The starting design is an 82-residue minibinder that lays two helices against a helical surface of its target, a MarR family transcriptional regulator from Hyphomicrobiales. All structures and outcomes here come from computation, and none reflects a measurement of binding.

Target sequence: MAQSKRNTTRPSSAAPSKGGAMREADYAALAQFRYQLRTFLAFSEAAAQSAGLTPQQHQALLAIKGLAAPDGASVGDIARFLLIRHHTAVELVDRMAKLKLIGREADPQDARRVLVRLTAKGEQKLRSLSRIHLDELGAAAPALAKILRSFRAKAR

Starting design: MKSYEEIAAEIREEARRAYRELVEKYGPEARERLLRAWLRVAAEILAAEAGEGGEEAELYRRKYEVVARFLRTRDLREFELR

Modelled complex:
Amino acid sequence: MAQSKRNTTRPSSAAPSKGGAMREADYAALAQFRYQLRTFLAFSEAAAQSAGLTPQQHQALLAIKGLAAPDGASVGDIARFLLIRHHTAVELVDRMAKLKLIGREADPQDARRVLVRLTAKGEQKLRSLSRIHLDELGAAAPALAKILRSFRAKAR
Amino acid sequence: MKSYEEIAAEIREEARRAYRELVEKYGPEARERLLRAWLRVAAEILAAEAGEGGEEAELYRRKYEVVARFLRTRDLREFELR
Repeated sequence: MAQSKRNTTRPSSAAPSKGGAMREADYAALAQFRYQLRTFLAFSEAAAQSAGLTPQQHQALLAIKGLAAPDGASVGDIARFLLIRHHTAVELVDRMAKLKLIGREADPQDARRVLVRLTAKGEQKLRSLSRIHLDELGAAAPALAKILRSFRAKAR
Repeated sequence: MKSYEEIAAEIREEARRAYRELVEKYGPEARERLLRAWLRVAAEILAAEAGEGGEEAELYRRKYEVVARFLRTRDLREFELR
């Protein structure tokens, strides 16, 4: 007799909220967060494509400008910022230099080290992209803030 | 110097190529949002390039006018492949 299985098949989704239990609203919040991230990244890829950039090239320009020290970024810095392997960063930098998006200079503190900086062309593209991205993020911010607040309230 | 119609055809073809790639990756439901993002960035870059002067400044200005007209129309069906 499979009586015990039938008796215990009642959905547990109606259970009272107790610490640690998963609720349908928890799944919805996690799904909505991922949807917002994916929507923003799809927007970002379309924007980068219009500027003639791959998503990775766009992110490299942004990381060099926004995260690197004032004197530039090493190839190792770029690999770390983008969470890619070092040889992938070398290939990326080579391609971006051929497109005249970045320049390379010897590190004044270590002549064996190369520092990467944006060219005027790279700066212009990044500036145009960044303005449009800030507008899009501003439009998305209320929904994202609501989702993030729901996680903090739960974590209390 | 290219006519308005020649410039518009070139930009339309670039936008259609982007549309095809974006629809393939993200599905057709996002097409308008993604195509408008593409056109908005194109307008920003063209305006900046036209403002810098140089030999091609007038071409960039004319391309900007075409893209701005596309953005003002709310009917994006002309960018769909048939």

On the binder's first helix, Glu21, Leu22, Lys25 and Tyr26 meet the target between Ala42 and Gln49, with a salt bridge from Lys25 to target Glu45. The second helix spans two stretches of the target. Its Leu34, Ala37, Trp38, Ala42 and Ile45 follow target Ala42 to Ala51, while its Arg40, Glu44, Ala48 and Glu52 face target Gln124 to Asp135. Binder Val41 touches both stretches. Each step alters the current lead, initially this design, and is compared with it.

Step 1 is Ala48Gln, on the second helix, where the alanine rests against target Gln124. The prediction is essentially unchanged, and the lead keeps Ala48. The glutamine forms a hydrogen bond with target Ser128 instead, so one modest contact may simply have been traded for another.

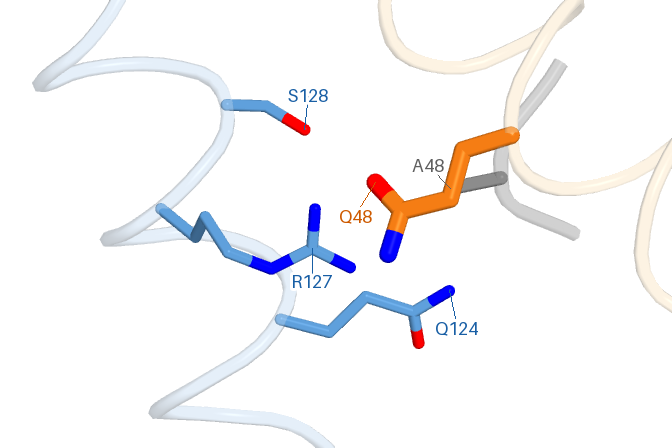
Ala48Gln near target Gln124, Arg127 and Ser128, with the old side chain in gray, the new one in orange and the target's residues in blue. Only one of the repeated predictions is pictured each time, with dashes for its possible hydrogen bonds; only those that persist from model to model count as bonds in the text.

Step 2, Trp38Phe, changes a second-helix residue that lies against target Gln49 and Ser50 and hydrogen-bonds to Ser50 through its backbone. The variant scores below the lead and is dropped. Its position on the target is too uncertain for contacts to be read. A phenyl ring may cover too little of the surface that the larger indole occupied.

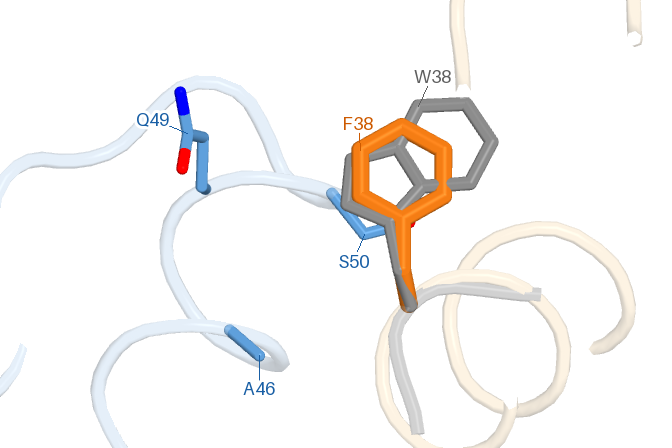
Trp38Phe beside target Ala46, Gln49 and Ser50.

Step 3 replaces the same tryptophan, over target Gln49 and Ser50, through Trp38His. This comes out far behind in the prediction, and Trp38 stays. No reliable bound arrangement emerges. Histidine is both smaller and more polar than tryptophan, which suggests that the site needs nonpolar bulk as well as a ring.

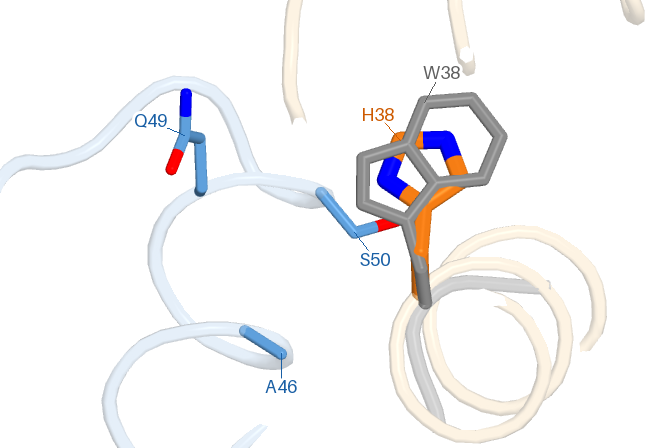
Trp38His with target Ala46, Gln49 and Ser50.

In step 4, Leu34Phe alters a residue early in the second helix that sits on target Ala42 and Ala46. The substitution is predicted to weaken binding and is not kept. The variant cannot be placed with confidence, but a rigid aromatic ring plausibly fits poorly where small alanines let the helices approach closely.

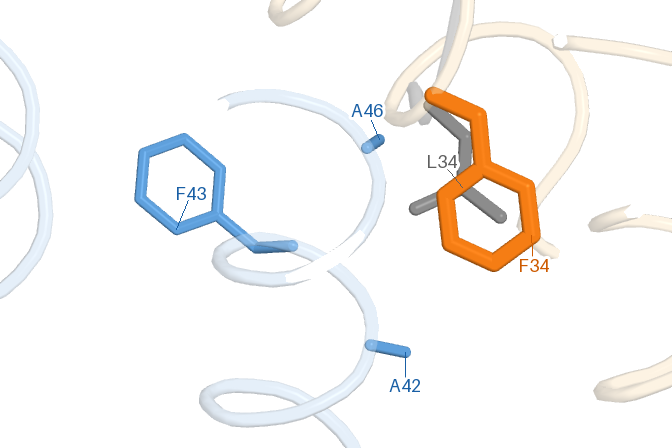
Leu34Phe facing target Ala42, Phe43 and Ala46.

Step 5 is Glu44Lys. This second-helix glutamate makes a salt bridge with target Arg131 and leans on target Ile132. Lysine scores below it, so the lead is unchanged. There is no dependable model of the new contacts, though putting a positive charge beside the arginine probably turns attraction into repulsion.

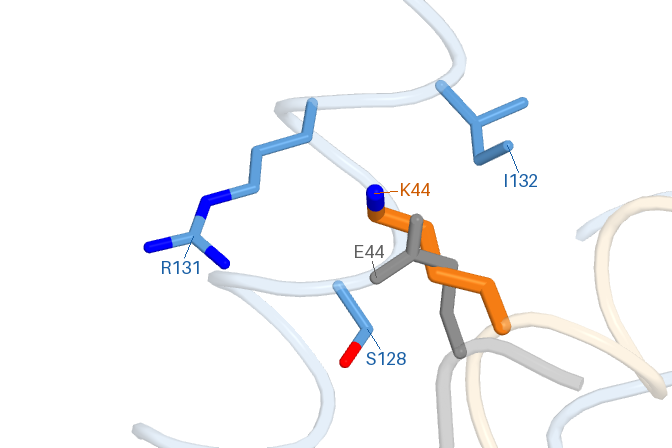
Glu44Lys near target Ser128, Arg131 and Ile132.

Step 6 moves to the first helix with Ala18Ser, where the alanine only grazes target Gln49. The two designs come out about level, and the alanine is retained. The backbone of Ser18 hydrogen-bonds to Gln49, and binder Arg40 gains a salt bridge with target Glu136. Such polar contacts may do little more than repay the cost of displacing water.

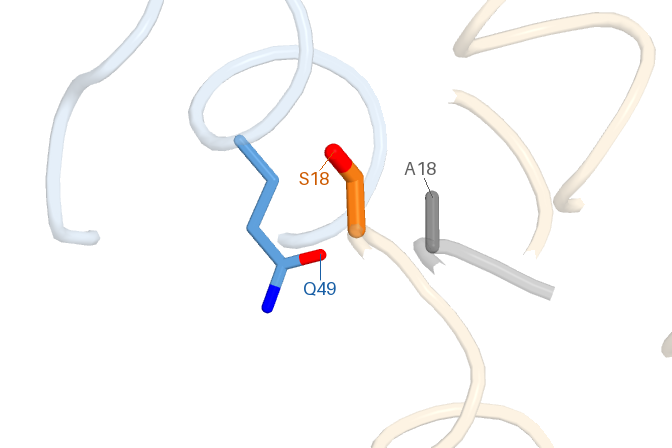
Ala18Ser next to target Gln49.

Step 7 makes the substitution Ala42Arg in the binder's second helix, at a residue whose backbone hydrogen-bonds to target Ser50. It is predicted to strengthen binding, and the variant becomes the current lead. Arg42 preserves that bond and adds one from its side chain to the backbone of Ser50. The likely benefit is reach, since arginine carries hydrogen-bond donors at the end of a long, flexible chain.

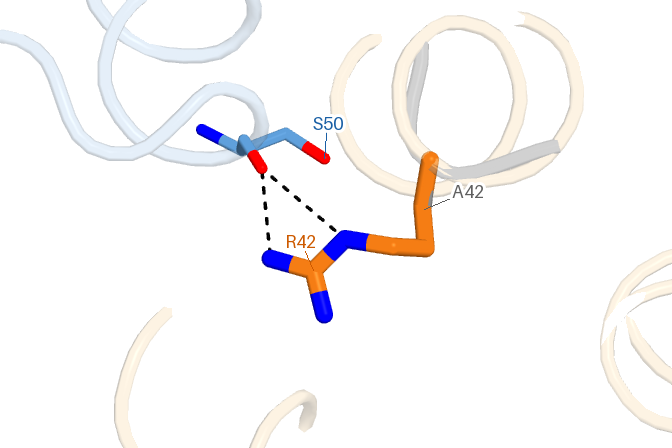
Ala42Arg in the binder, alongside target Ser50.

Step 8, Ile45Leu, reshapes a second-helix side chain that touches target Ala51. The prediction hardly moves, and the lead keeps Ile45. Leucine contacts target Lys125 and Ser128 as well as Ala51, and binder Glu52 regains the hydrogen bond to target Gln124 seen in the starting design. The contacts do not explain why this wider footprint brings no advantage.

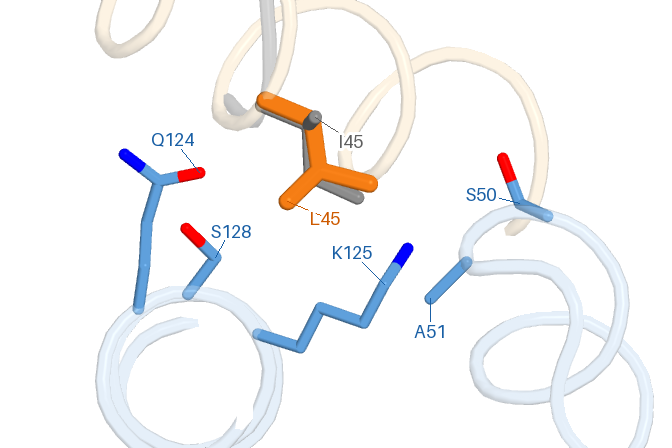
Ile45Leu among target Ser50, Ala51, Gln124, Lys125 and Ser128.

Step 9 is Leu34Met, at the leucine covering target Ala42 and Ala46. Methionine comes out ahead in the prediction and joins Arg42 in the current lead. It covers the same alanines, while binder Leu22 now reaches target Gln49 and binder Arg33 settles against target Phe43. An unbranched, flexible side chain may let both helices seat more closely, in a way that phenylalanine presumably could not.

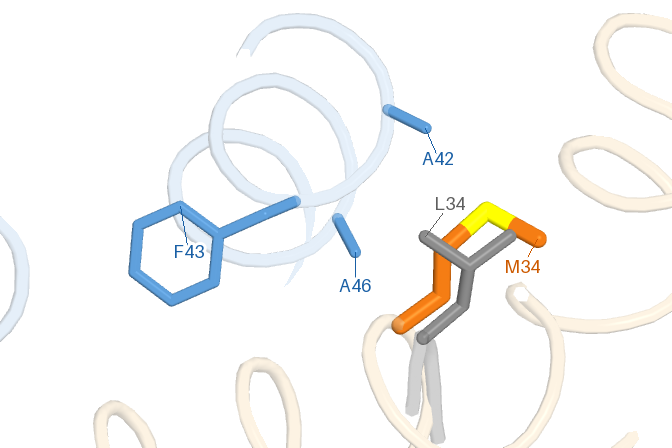
Leu34Met facing target Ala42, Phe43 and Ala46.

In step 10, Trp38Ser replaces the tryptophan, which in this lead rests on target Ser50 and bonds to it through the backbone. The substitution is predicted to destabilize the complex greatly and is discarded. No trustworthy placement is found. Serine has the same backbone groups available, so the loss of the large side chain is the probable cause.

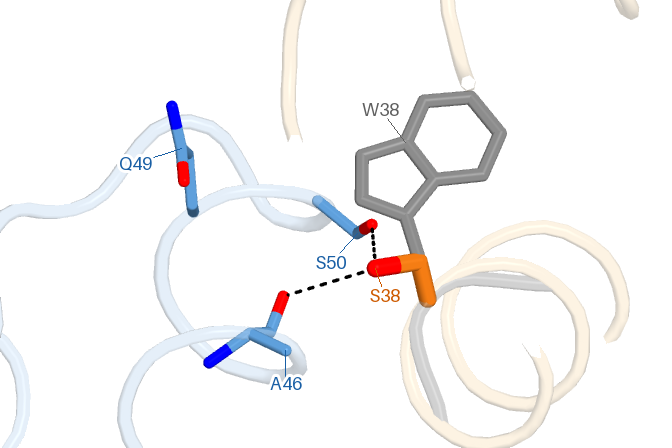
Trp38Ser near target Ala46, Gln49 and Ser50.

Step 11 combines Glu21Leu, Lys25Arg and Met34Tyr. In the lead, Glu21 hydrogen-bonds to target Gln49, Lys25 lies along target Glu45 and pairs with its charge, and Met34 covers target Ala42 and Ala46. The combination scores far below the lead, and none of it is carried forward. Leu21 has no stable partner, Arg25 keeps only the salt bridge, and Tyr34 touches Ala42 but not Ala46. Binder Ile45 gains target Lys125, but binder Leu22, Arg33 and Arg40 lose their packing against target Gln49, Phe43 and Ile132, respectively. Trouble from a ring at position 34 would agree with step 4, although the three effects cannot be separated.

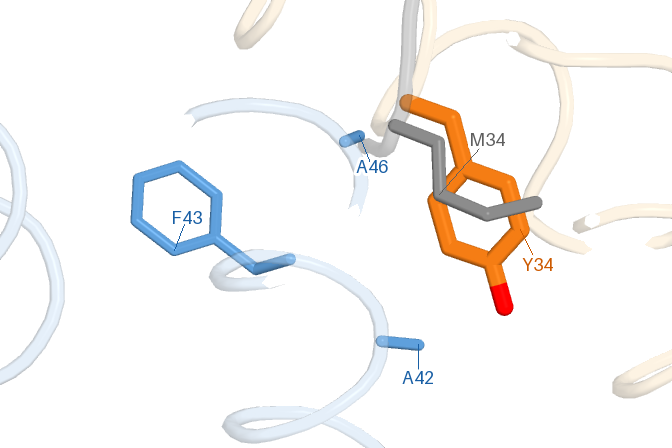
Met34Tyr with target Ala42, Phe43 and Ala46.

Step 12 applies Trp38Phe to the lead carrying Met34 and Arg42, where the tryptophan has both packing and a backbone hydrogen bond with target Ser50. The variant comes out behind in the prediction, and tryptophan remains. Phe38 holds both interactions with Ser50, yet binder Leu22 loses touch with target Gln49. The larger indole may therefore help to position the first helix too.

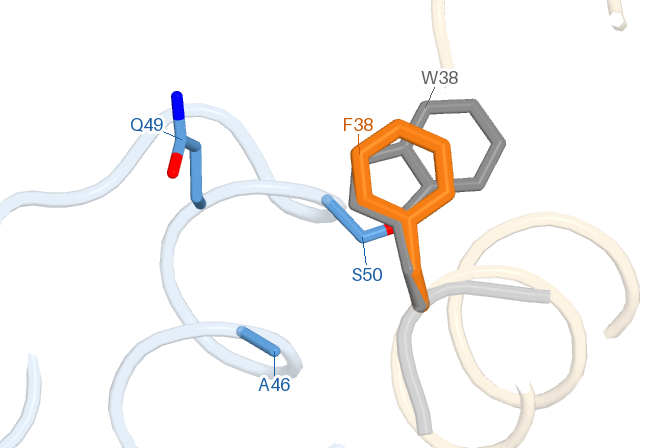
Trp38Phe shown with target Ala46, Gln49 and Ser50.

Step 13 brings together Ala15Leu, Val41Lys and Arg42Ala. Ala15, on the first helix, has no consistent contact with the target. Val41 nestles among target Ala47, Ser50, Ala51, Leu129 and Ile132, and Arg42 hydrogen-bonds to target Ser50. Together the substitutions are predicted to weaken binding sharply, so the lead stands. The bound geometry is unresolved. Burying a lysine in the valine's largely nonpolar surroundings is a likely cost, and Arg42Ala undoes the gain of step 7, but the share of each substitution is unknown.

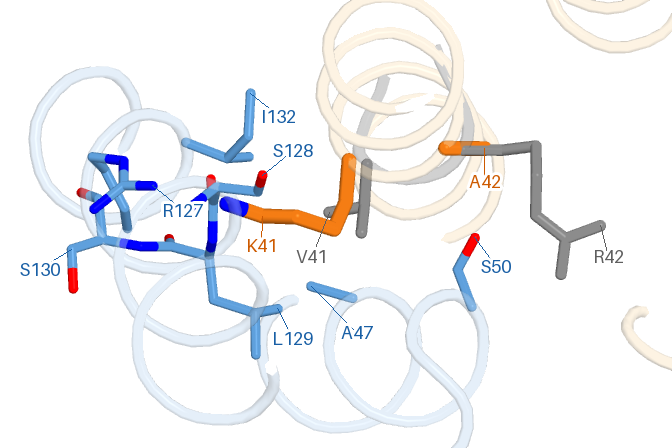
Val41Lys and Arg42Ala, with the variant overlaid on the earlier design's pose, near target Ala47, Ser50, Leu129 and Ile132.

Step 14 is Arg42His, at the arginine that bonds to target Ser50 through both its backbone and its side chain. Histidine falls far behind in the prediction and is not adopted. Only the bond from the binder's backbone survives, presumably because the shorter side chain cannot reach the target's backbone. Alanine lacked that reach too, so the missing bond may not account for the whole of so large a drop.

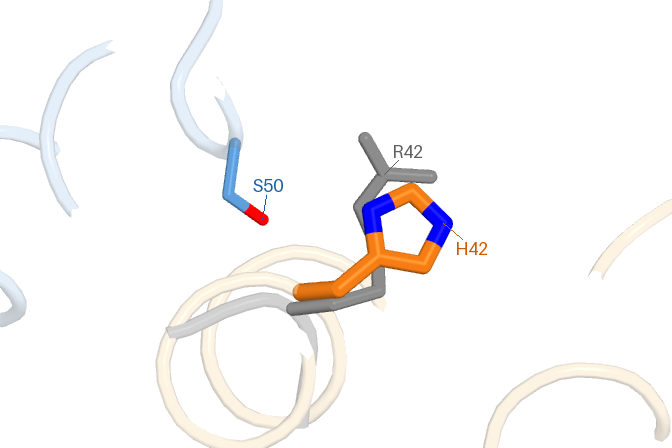
Arg42His alongside target Ser50.

In step 15, Ala37Val enlarges a second-helix residue that fits against target Phe43 and Ala47. The substitution is predicted to destabilize the complex severely, and Ala37 stays. Valine keeps both partners and adds target Ala46, but binder Arg33 comes away from Phe43. The branched side chain may wedge the helices apart where there is room for only a methyl group, and valine is also less suited to a helix than alanine.

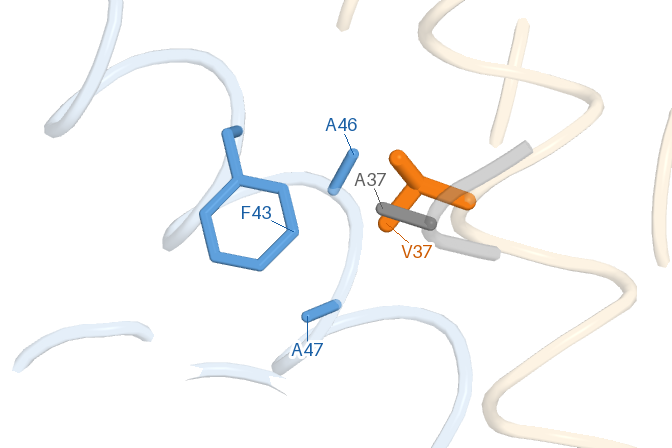
Ala37Val against target Phe43, Ala46 and Ala47.

Step 16 groups Tyr26Asn, Trp38His and Ala48Asn. Tyr26 lies over target Ala42 and Glu45 and hydrogen-bonds to the glutamate, Trp38 engages target Ser50, and Ala48 touches target Gln124. The variant scores far below the lead and is set aside. Its contacts cannot be modelled reliably. Trp38His alone was very costly in step 3 and could be sufficient here, so little can be concluded about either asparagine.

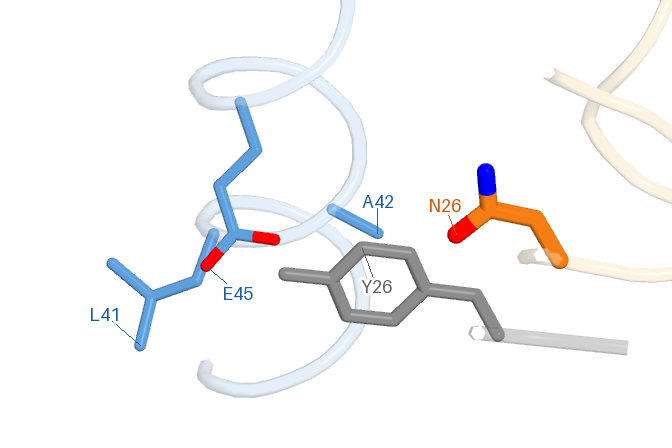
Tyr26Asn near target Leu41, Ala42 and Glu45.

Step 17, Ala48Leu, puts a larger nonpolar group where the alanine meets target Gln124. It is predicted to weaken binding, and the lead keeps alanine. Leucine still touches Gln124, and the differences appear on the first helix. Binder Ala18 gains a backbone hydrogen bond to target Gln49 and binder Tyr26 reaches target Arg38, while binder Glu21 and Leu22 lose Gln49 and binder Lys25 loses its packing against target Glu45. The leucine may tilt the binder enough to disturb these distant contacts.

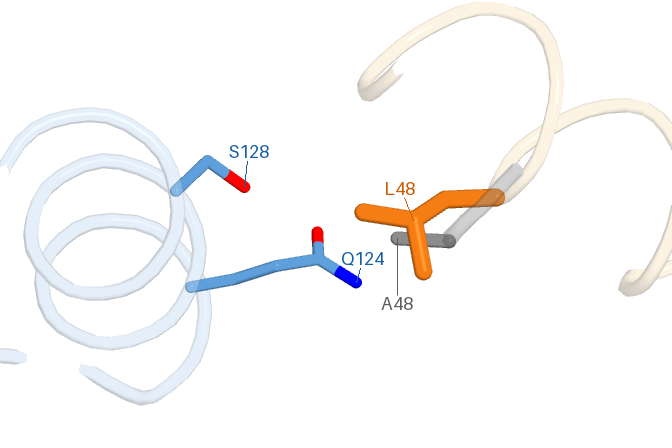
Ala48Leu beside target Gln124 and Ser128.

Step 18 combines Ala30Pro, Glu44His and Ile45Leu. Ala30, in the loop between the two helices, just brushes target Ala42. Glu44 pairs with target Arg131 and touches target Ile132, and Ile45 meets target Ala51. The set is predicted to stabilize the complex, and all three enter the current lead. Pro30 rests on target Ala42, His44 lies against Arg131 in place of the salt bridge, and Leu45 spans target Ala51, Lys125 and Ser128. Binder Glu29 also gains a hydrogen bond to target Tyr35. Proline may hold the loop in a useful shape, but no substitution can be credited individually, and Ile45Leu alone made no clear difference in step 8.

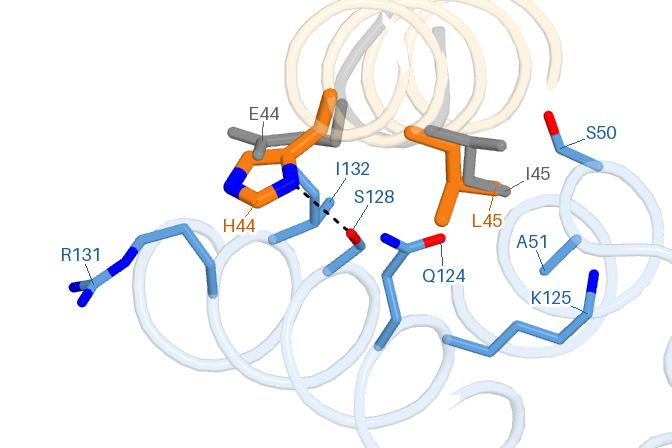
Ile45Leu and Glu44His with target Ala51, Lys125, Ser128, Arg131 and Ile132.

Step 19 combines Leu22Ser, Arg40Tyr and Arg42Pro. Leu22 sits among target Glu45, Ala46 and Gln49, Arg40 lies on target Ile132 and forms a salt bridge with target Asp135, and Arg42 bonds to target Ser50. The variant comes out far behind in the prediction and is not kept. It has no well-defined position on the target. Lost packing at 22, a lost charge pair at 40 and a helix-disrupting proline at 42 could each contribute.

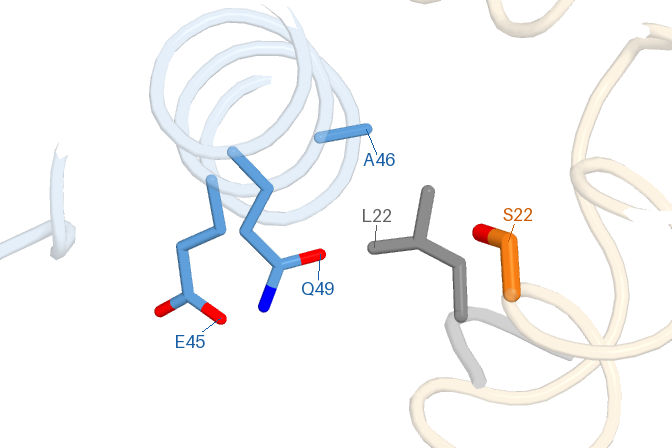
Leu22Ser among target Glu45, Ala46 and Gln49.

The best design overall is the lead from step 18, which differs from the start by Ala30Pro, Leu34Met, Ala42Arg, Glu44His and Ile45Leu. It scores far above the starting design, and its interface is predicted with confidence.

Final design: MKSYEEIAAEIREEARRAYRELVEKYGPEPRERMLRAWLRVRAHLLAAEAGEGGEEAELYRRKYEVVARFLRTRDLREFELR

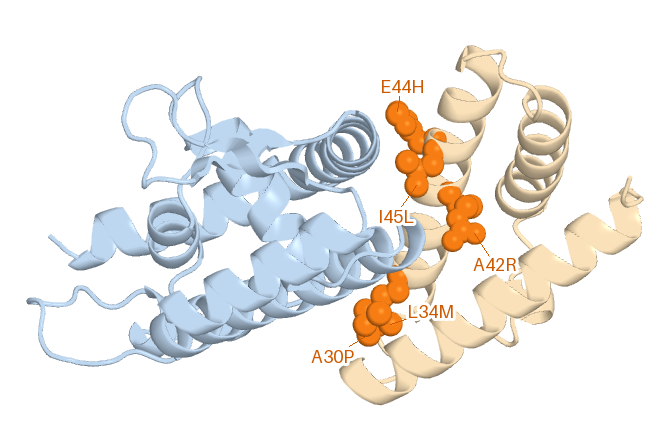
The whole final complex, with the target in pale blue, the binder in pale orange and the side chains that differ from the start as orange spheres.

Against this target, the predictions favor a binder whose second helix fits closely along the alanine-rich surface from target Ala42 to Ala51. The clearest preferences are for flexible methionine at binder position 34, small alanine at 37, bulky tryptophan at 38, and arginine at 42 to reach the backbone of target Ser50. Binder Val41 fills the largely nonpolar site between the two target stretches, Arg40 pairs with target Asp135, and Glu21, Leu22, Lys25 and Tyr26 hold the first helix around target Glu45 and Gln49. These look worth preserving, though they were varied only in combinations. Binder Pro30, His44 and Leu45 are favored as a set, which indicates that a salt bridge to target Arg131 is not essential.

The predictions argue against an aromatic ring at binder position 34, valine at 37, smaller replacements for Trp38, histidine at 42, lysine at 44 and leucine at 48, where alanine suffices and glutamine is tolerated. A charge at 41 and a proline at 42 are probably best avoided too. Additional contacts do not reliably improve predicted binding, and the favored side chains are those that fit their own site while leaving both helices seated on the target.